# An antibody Fv at the surface of SarZ

The starting design is an antibody Fv set against the HTH-type transcriptional regulator SarZ. All structures and binding effects here come from computation, not experiment.

Target: MKELLYLKDRQLKDLIEKLFISYRETFADSKKILDKYSIGLAHQKVIHLLSMYEGISISNLLKKLKVTKQSLNRVLKDLIKLDIIFFKKDDQDTRVKHIFLNEKGKKIFNEIFEKQKKRIYNALLDSSSDEVINFDKVLKKIING

Starting design: VH: QVQLQESGPGLVKPSETLSLTCTVSGFSIDDDQWHWVRQAPGKGLEWLGVINPFEDTYYNTPFTSRLTISVDTSKNQFSLKLSSVTAADTAVYYCARLFDNSFDHWGQGTLVTVSS VL: EIVLTQSPDFQSVTPKEKVTITCRASQSVSYFLHWYQQKPDQSPKLLIKHASKLESGIPSRFSGSGSGTDFTLTINSLEAEDAATYYCQQSEHLPRTFGQGTKLEIK

This is the structural model for those sequences.
């Protein structure tokens, strides 16, 4: 009965707002780093995914971002100009290209991450183990829903 | 093994166009950034420009009006054209691959002399 | 444009001695500073990338250090085959630039 009270419309609207504000604040933390390199939020998302999925193909990167090929190509052109990514053709299908961060790209990602990390680290430090575990479980359900 | 080899005329007349080709073997040309670097006799190294996997080009400021870098993926080659040459353009010309922020492979170099 | 200034321009050295070459950048290049060796009538050869990472196949007597504006190439126990001109090169900023070179000769 008490857990069902969190399913009321008011509580769901509040949760949706918290998700939106959490996103805004976390991604605002990196703004100075992005301005330093003259890149934007779209570039940051690509850099982040390349850090998590080393050697991801262009097609799989499109699936994760859910953007047009033209939009992704514009971002990739900017990143290659900055000398922060490189391509490698697939060993079995040379029409497939894999994308990697080079050493400069990894440095830029680490600068961005260190700014975003501070907010997340402080919030987790002030939380109990059970709060962190349950937060992660609920967040995964929202993402996979 | 990746190998780069420059080819082209060793002698070019003043005011004409210097044209060189770099042939790449052992590696696919459309994965990397490909550069031209030159070295005047007894002098240091001077970066000229780059062509990237999107075929975008970026040239060192003194060369922006005279330099063209292009690629022919079917021949696994990239090329340099430098127009309106003078004696100051006499140099050894190198092609080079940029990988992980540094030039890890270089051609043998070819001397181009600008003389009447 | 980033100016890289090497020191010394020339050095005559005795085999088995330690040699130090410096490179100073006119503004920070972080650790995106690389070292090349060029023997007479040869193309440059990458020795060290990212200030301190030894390239595969390069003898361990070569080492690099530094970050920001001040960088050092060290040859520990010089060998006769190390007689060459050494260049630093930065890749943090466009245009990419090289130092003027340091020529090492064997006494």
């Amino acid at each position: 009965m008490k857990e069902l009270l969190y399913l009321k419309d008011r509580q769901l609207k509040d949760l949706i707002e918290k998700l939106f504000i959490s996103y805004r604040e976390t991604f605002a933390d990196s703004k100075k780093i992005l301005d330093k390199y003259s890149i934007g939020l779209a570039h940051q998302k690509v850099i982040h995914l390349l850090s998590m999925y080393e050697g991801i193909s262009i097609s799989n990167l499109l699936k994760k971002l859910k953007v047009t090929k033209q939009s992704l190509n514009r971002v990739l052109k900017d990143l290659i100009k900055l000398d922060i990514i490189f391509f490698k053709k697939d060993d079995q299908d040379t029409r497939v290209k894999h994308i990697f961060l080079n050493e400069k790209g990894k440095k830029i990602f680490n600068e961005i991450f260190e700014k975003q990390k501070k907010r997340i680290y402080n919030a987790l430090l002030d939380s109990s183990s059970d709060e962190v575990i349950n937060f992660d479980k609920v967040l995964k359900k929202i993402i996979n829903g | 093994q990746v190998q780069l080899q420059e080819s082209g005329p060793g002698l070019v007349k003043p005011s004409e166009t210097l044209s060189l080709t770099c042939t790449v073997s052992g590696f696919s040309i459309d994965d990397d950034q490909w550069h031209w670097v030159r070295q005047a006799p007894g002098k240091g190294l001077e970066w000229l420009g780059v062509i990237n996997p999107f075929e975008d080009t970026y040239y060192n400021t003194p060369f922006t009006s005279r330099l063209t870098i292009s690629v022919d993926t079917s021949k696994n080659q990239f090329s340099l054209k430098l127009s309106s040459v003078t004696a100051a353009d006499t140099a050894v010309y190198y092609c080079a691959r940029l990988f992980d922020n540094s030039f890890d492979h270089w051609g043998q170099g070819t001397l181009v002399t600008v003389s009447s | 444009e980033i100016v890289l200034t090497q020191s010394p321009d020339f050095q005559s050295v005795t085999p088995k001695e330690k040699v130090t070459i410096t490179c100073r950048a006119s503004q920070s290049v972080s650790y995106f500073l690389h070292w090349y060796q060029q023997k007479p009538d040869q193309s440059p050869k990458l020795l060290i990338k990212h200030a301190s990472k030894l390239e595969s196949g390069i003898p361990s007597r070569f080492s690099g250090s530094g970050s920001g504006t001040d960088f050092t190439l060290t040859i520990n126990s010089l060998e006769a085959e190390d007689a060459a001109t050494y260049y630093c090169q930065q890749s943090e900023h466009l245009p990419r630039t090289f130092g003027q070179g340091t020529k090492l000769e064997i006494k």

Numbering runs sequentially along each chain and follows no antibody scheme. Heavy-chain CDR-H1 lies against target Phe87, Lys89 and Lys97, while CDR-H2 covers the helix carrying Ile80 and Lys81. CDR-H3 reaches target Asp83 and Phe86. The light chain mainly meets a second target helix, at Glu103, Lys104 and Lys107.

## Around target Lys81, Asp83 and Lys104

In round 1, the heavy-chain Y58N variant looks like a better predicted binder than the starting design, and it is carried forward. Tyr58 rests against target Lys81, whereas the smaller asparagine only grazes it. An aromatic ring seems unnecessary here, though reduced contact does not itself explain the gain.

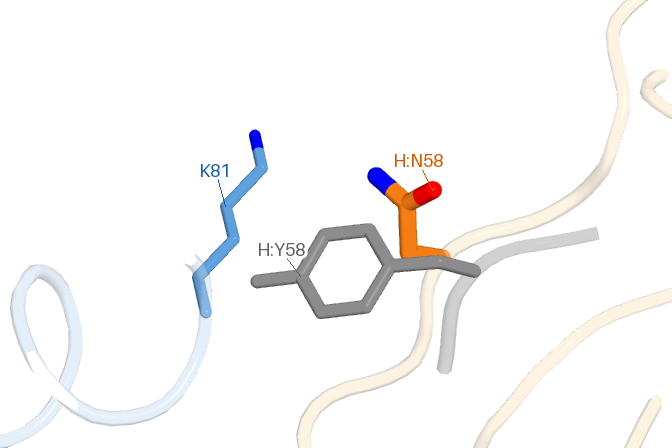
Heavy-chain Y58N beside target Lys81, with the old side chain in gray, the new one in orange and target residues in blue. These views use one predicted model apiece and draw its polar contacts as dashes; only those that persist from model to model count as bonds in the text.

Round 2 tries heavy-chain N101G, which is predicted to perform worse than the best design so far and is set aside. Asn101 hydrogen-bonds to the target's Asp83 side chain and to the backbone of Asp83 and Lys104. Glycine hardly reaches Asp83, and heavy-chain Gln33 also loses its bond to that residue. New packing between heavy-chain Asp100 and target Asn102 apparently does not compensate.

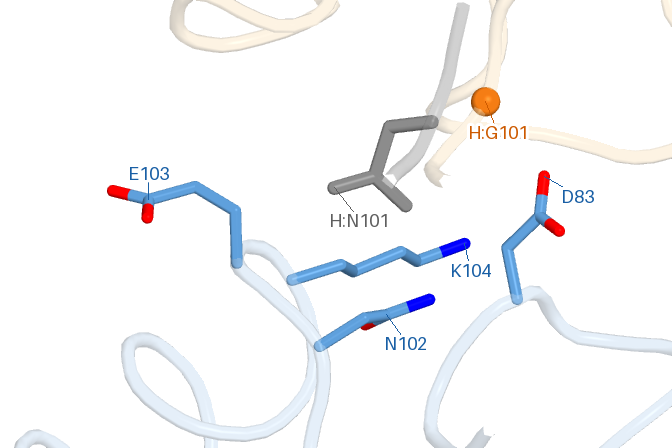
Heavy-chain N101G with target Asp83, Asn102, Glu103 and Lys104.

With light-chain S91T in round 3, computed affinity decreases, so serine stays. The Ser91 backbone hydrogen-bonds to target Lys104, while threonine makes only a glancing contact. Its branched side chain may nudge the loop out of bonding position.

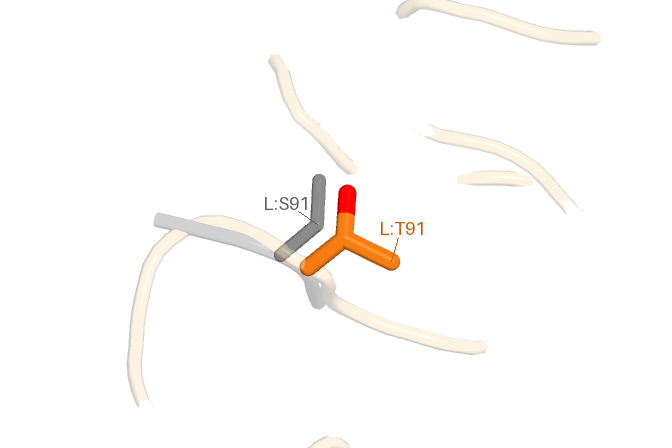
Light-chain S91T, with no target residue near enough to be drawn.

## Between target Ile80 and Asp83

Round 4 introduces heavy-chain N52P, which is expected to loosen the binder's hold greatly and is dropped. Both side chains lie against target Ile80, but nearby contacts shift. Heavy-chain Asn58 settles onto target Lys81, heavy-chain Gln33 loses its bond to target Asp83, and heavy-chain Phe54 leaves target Asn73. Proline's constrained backbone may reshape CDR-H2.

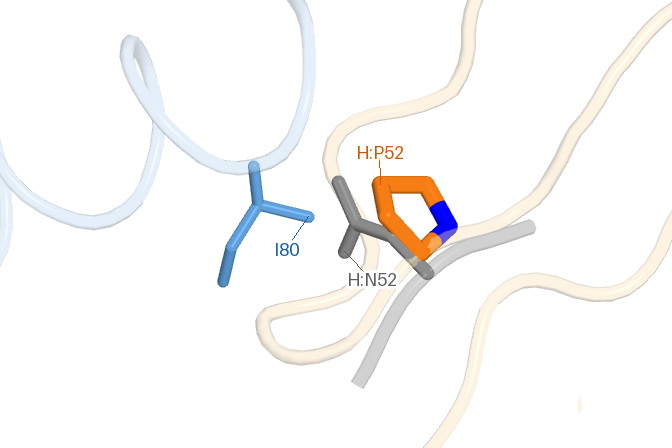
Heavy-chain N52P next to target Ile80.

Round 5 compares light-chain R96Y with the best design so far: the prediction is better, and the edit is kept. Arg96 forms a salt bridge with target Asp83, which tyrosine merely brushes. The contacts do not explain why giving up that bridge helps, although burying a charge can cost more than pairing it returns.

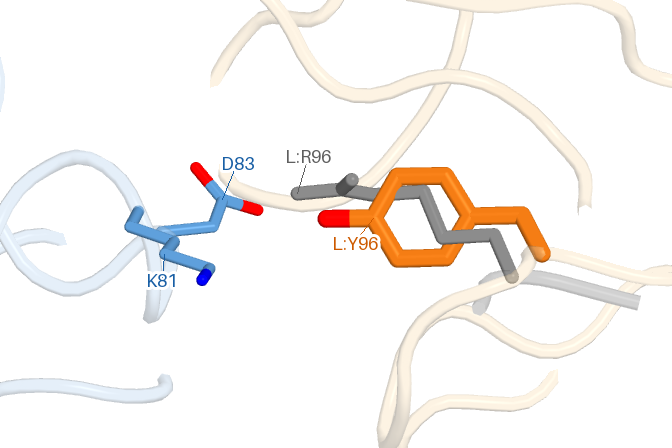
Light-chain R96Y with target Lys81 and Asp83.

In round 6, the heavy-chain N52E variant looks like a far worse predicted binder and is discarded. Asn52 sits against target Ile80, but the variant cannot be placed reliably, so its contacts are unknown. A longer, charged side chain may be hard to accommodate beside isoleucine.

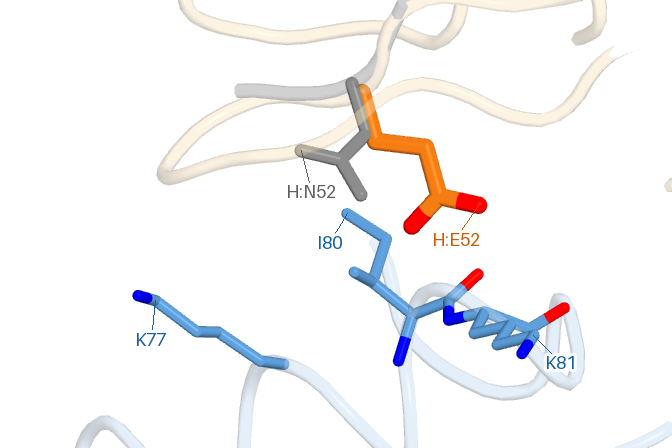
Heavy-chain N52E laid onto the earlier design's pose, with target Lys77, Ile80 and Lys81.

## The heavy-chain face and the target's strands

Round 7 combines heavy-chain D31V, N58D and N101G. This form is predicted to perform better than the best design so far, and all three edits are carried forward. Val31 trades aspartate's hydrogen bond to the target Lys89 backbone and salt bridge with Lys97 for packing against Phe87, Lys89 and Lys97. Asp58 packs against target Lys81 and pairs with its charge, where asparagine has little contact.

Gly101 gives up asparagine's side-chain bonds but bonds to target Asp83 through its own backbone. Its neighbor, heavy-chain Asp100, gains packing with target Asn102 and Glu103, despite the glutamate's like charge. No single edit can take the credit. N101G is unfavorable alone in round 2, so it may either suit the new surroundings or be outweighed by its partners.

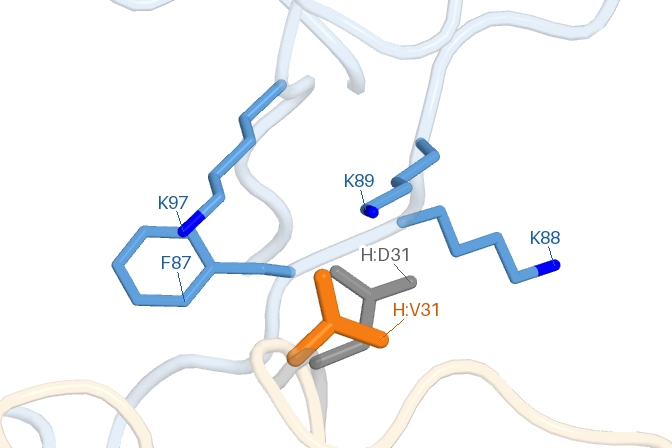
Heavy-chain D31V with target Phe87, Lys88, Lys89 and Lys97.

With heavy-chain F54L and F99L plus light-chain Y96T in round 8, modelled affinity decreases, and none is kept. Leu54 retains target Asn73 and Lys77 but loses the ring's contacts with Leu76, Ile80 and Phe87. Leu99 leaves target Phe86, Thr96 makes no lasting contact, and light-chain Ser91 loses its bond to target Lys104. Reduced hydrophobic coverage is a plausible cause, though the edits are not tested separately.

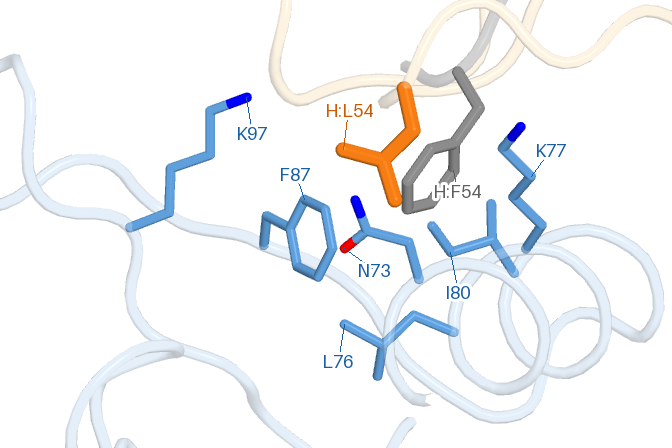
Heavy-chain F54L with target Asn73, Leu76, Lys77, Ile80 and Phe87.

Round 9 makes heavy-chain P53W, which is expected to weaken the hold sharply, so proline stays. Tryptophan keeps proline's contacts with target Ile80 and Phe87 and adds Lys97. Meanwhile, heavy-chain Gln33 switches its hydrogen bond from target Asp83 to the Ile80 backbone. The bulky ring, or the loss of proline's rigidity, may change how the loops sit.

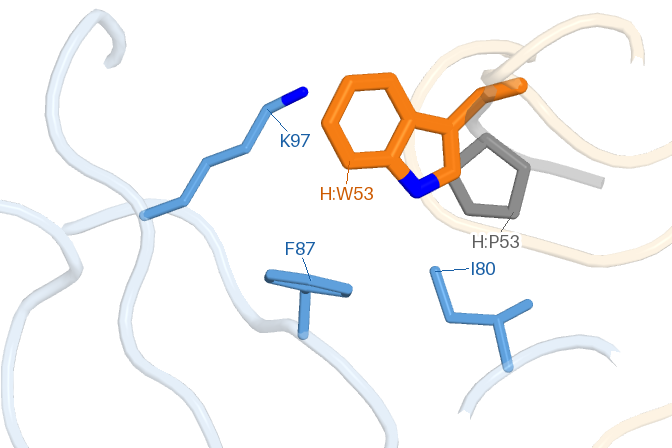
Heavy-chain P53W with target Ile80, Phe87 and Lys97.

Round 10 sets heavy-chain S28W, N52I and D100Y against the best design so far: the prediction is far worse, and the set is dropped. Trp28 touches target Lys89 and Thr94 but lacks serine's hydrogen bond to Lys89. Ile52 extends its packing from target Ile80 to Lys81. Tyr100 reaches target Phe86 and removes the like-charge pairing with Glu103, but loses the bond to that residue's backbone.

Target Lys81 also exchanges its salt bridge with heavy-chain Asp58 for bonds to heavy-chain Asp56 and Thr57, while heavy-chain Gln33 gains a bond to the target Ile80 backbone. The new contacts seem a poor substitute for the old polar ones.

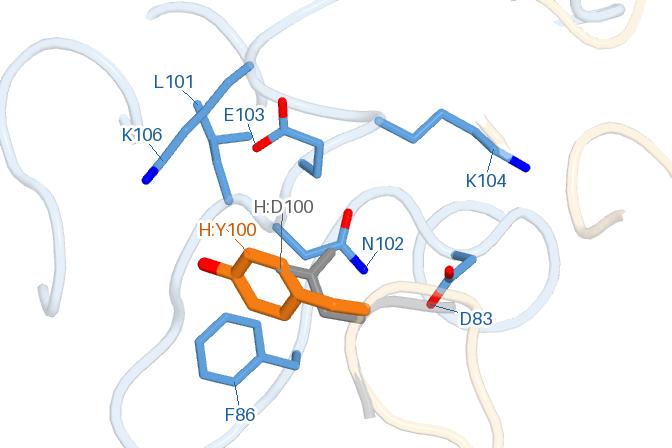
Heavy-chain D100Y among target residues including Asp83, Phe86, Asn102 and Glu103.

## The light-chain loops, CDR-H1 and CDR-H2

In round 11, the light-chain S91Y variant looks like a worse predicted binder and is not kept. Tyrosine lies against target Asp83 and Lys104, but the backbone bond to Lys104 disappears, and light-chain Phe32 loses contact with target Glu103. Threonine loses the same bond, suggesting that this position needs a small side chain.

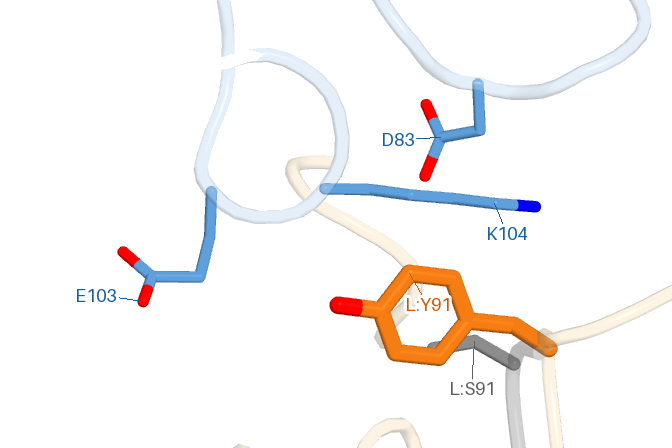
Light-chain S91Y with target Asp83, Glu103 and Lys104.

Round 12 joins heavy-chain Q33K and F54V with light-chain F32D. This form is predicted to perform far worse and is discarded. No dependable bound arrangement emerges, so only the old contacts offer clues. The edits replace a hydrogen-bond partner of target Asp83 and remove aromatic rings from both contacted helices, any of which could matter.

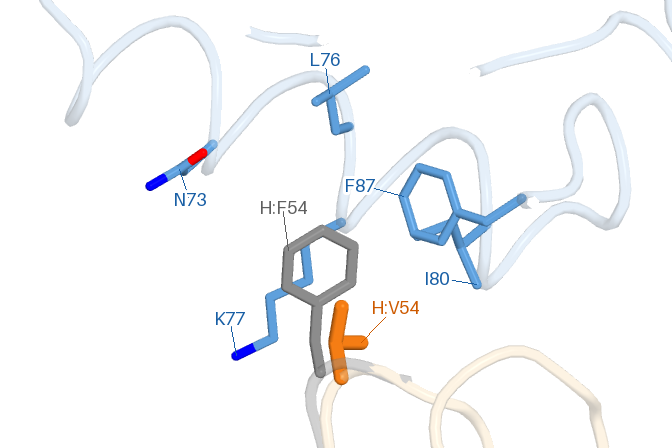
Heavy-chain F54V with target Asn73, Leu76, Lys77, Ile80 and Phe87.

With heavy-chain S28Q and D58A plus light-chain F32Y in round 13, computed affinity falls steeply, and the best design so far stands. Gln28 touches target Lys89 without serine's hydrogen bond, and Ala58 gives up the salt bridge and packing with target Lys81. Tyr32 keeps target Lys104 but loses Glu103 and Lys107, while light-chain Tyr31 also lets go of Glu103. The losses span both chains and cannot be pinned on one edit.

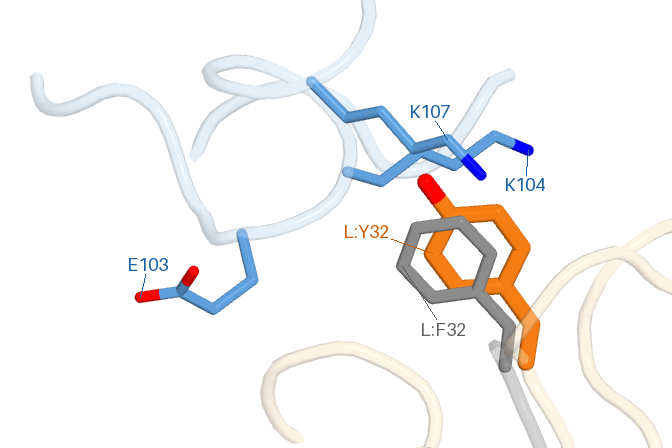
Light-chain F32Y with target Glu103, Lys104 and Lys107.

Round 14 brings heavy-chain V31L, D32Y and D58N, which together are expected to loosen the hold and are not adopted. Leu31 meets the same target residues as valine. Tyr32 only skims target Phe87, where aspartate has no stable contact. Asn58 loses the salt bridge with target Lys81, which may outweigh a new one between heavy-chain Asp30 and target Lys97.

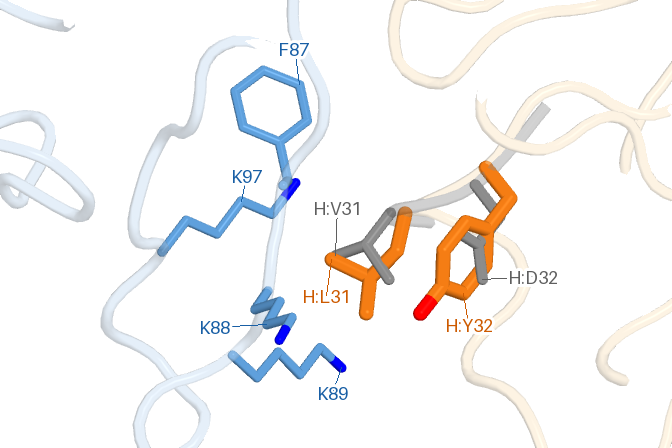
Heavy-chain V31L and D32Y with target Phe87, Lys88, Lys89 and Lys97.

## The whole interface

The best design overall comes from round 7 and differs from the start by heavy-chain D31V, Y58D and N101G and light-chain R96Y. It is predicted to bind far better than the start, with a confidently modelled interface.

Final design: VH: QVQLQESGPGLVKPSETLSLTCTVSGFSIDVDQWHWVRQAPGKGLEWLGVINPFEDTDYNTPFTSRLTISVDTSKNQFSLKLSSVTAADTAVYYCARLFDGSFDHWGQGTLVTVSS VL: EIVLTQSPDFQSVTPKEKVTITCRASQSVSYFLHWYQQKPDQSPKLLIKHASKLESGIPSRFSGSGSGTDFTLTINSLEAEDAATYYCQQSEHLPYTFGQGTKLEIK

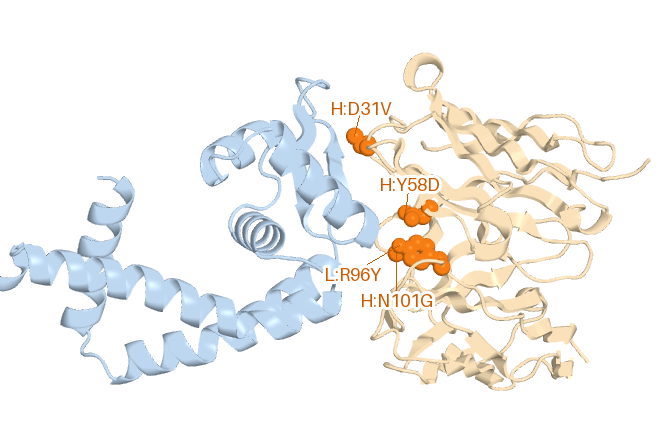
The final complex, with the target in pale blue, the binder in pale orange and side chains that differ from the start as orange spheres.

The predictions favor heavy-chain Asn52, Pro53 and Phe54 over the target's hydrophobic patch around Ile80 and Phe87. They also favor keeping phenylalanine at heavy-chain 99 against target Phe86 and at light-chain 32 along the Glu103 to Lys107 helix, although these rings are only ever changed alongside other edits.

Around that packing, the preferred side chains are mostly small or polar: heavy-chain Ser28 at target Lys89, heavy-chain Gln33 at target Asp83, and light-chain Ser91, whose backbone meets target Lys104. Nonpolar Val31, acidic Asp58 opposite target Lys81, and Gly101 are favored as a heavy-chain set. At light-chain 96, tyrosine is preferred to arginine.

The predictions argue against proline or glutamate at heavy-chain 52, tryptophan at heavy-chain 53, larger side chains at light-chain 91, and combinations that shrink the aromatic contacts or give up the Asp58 salt bridge.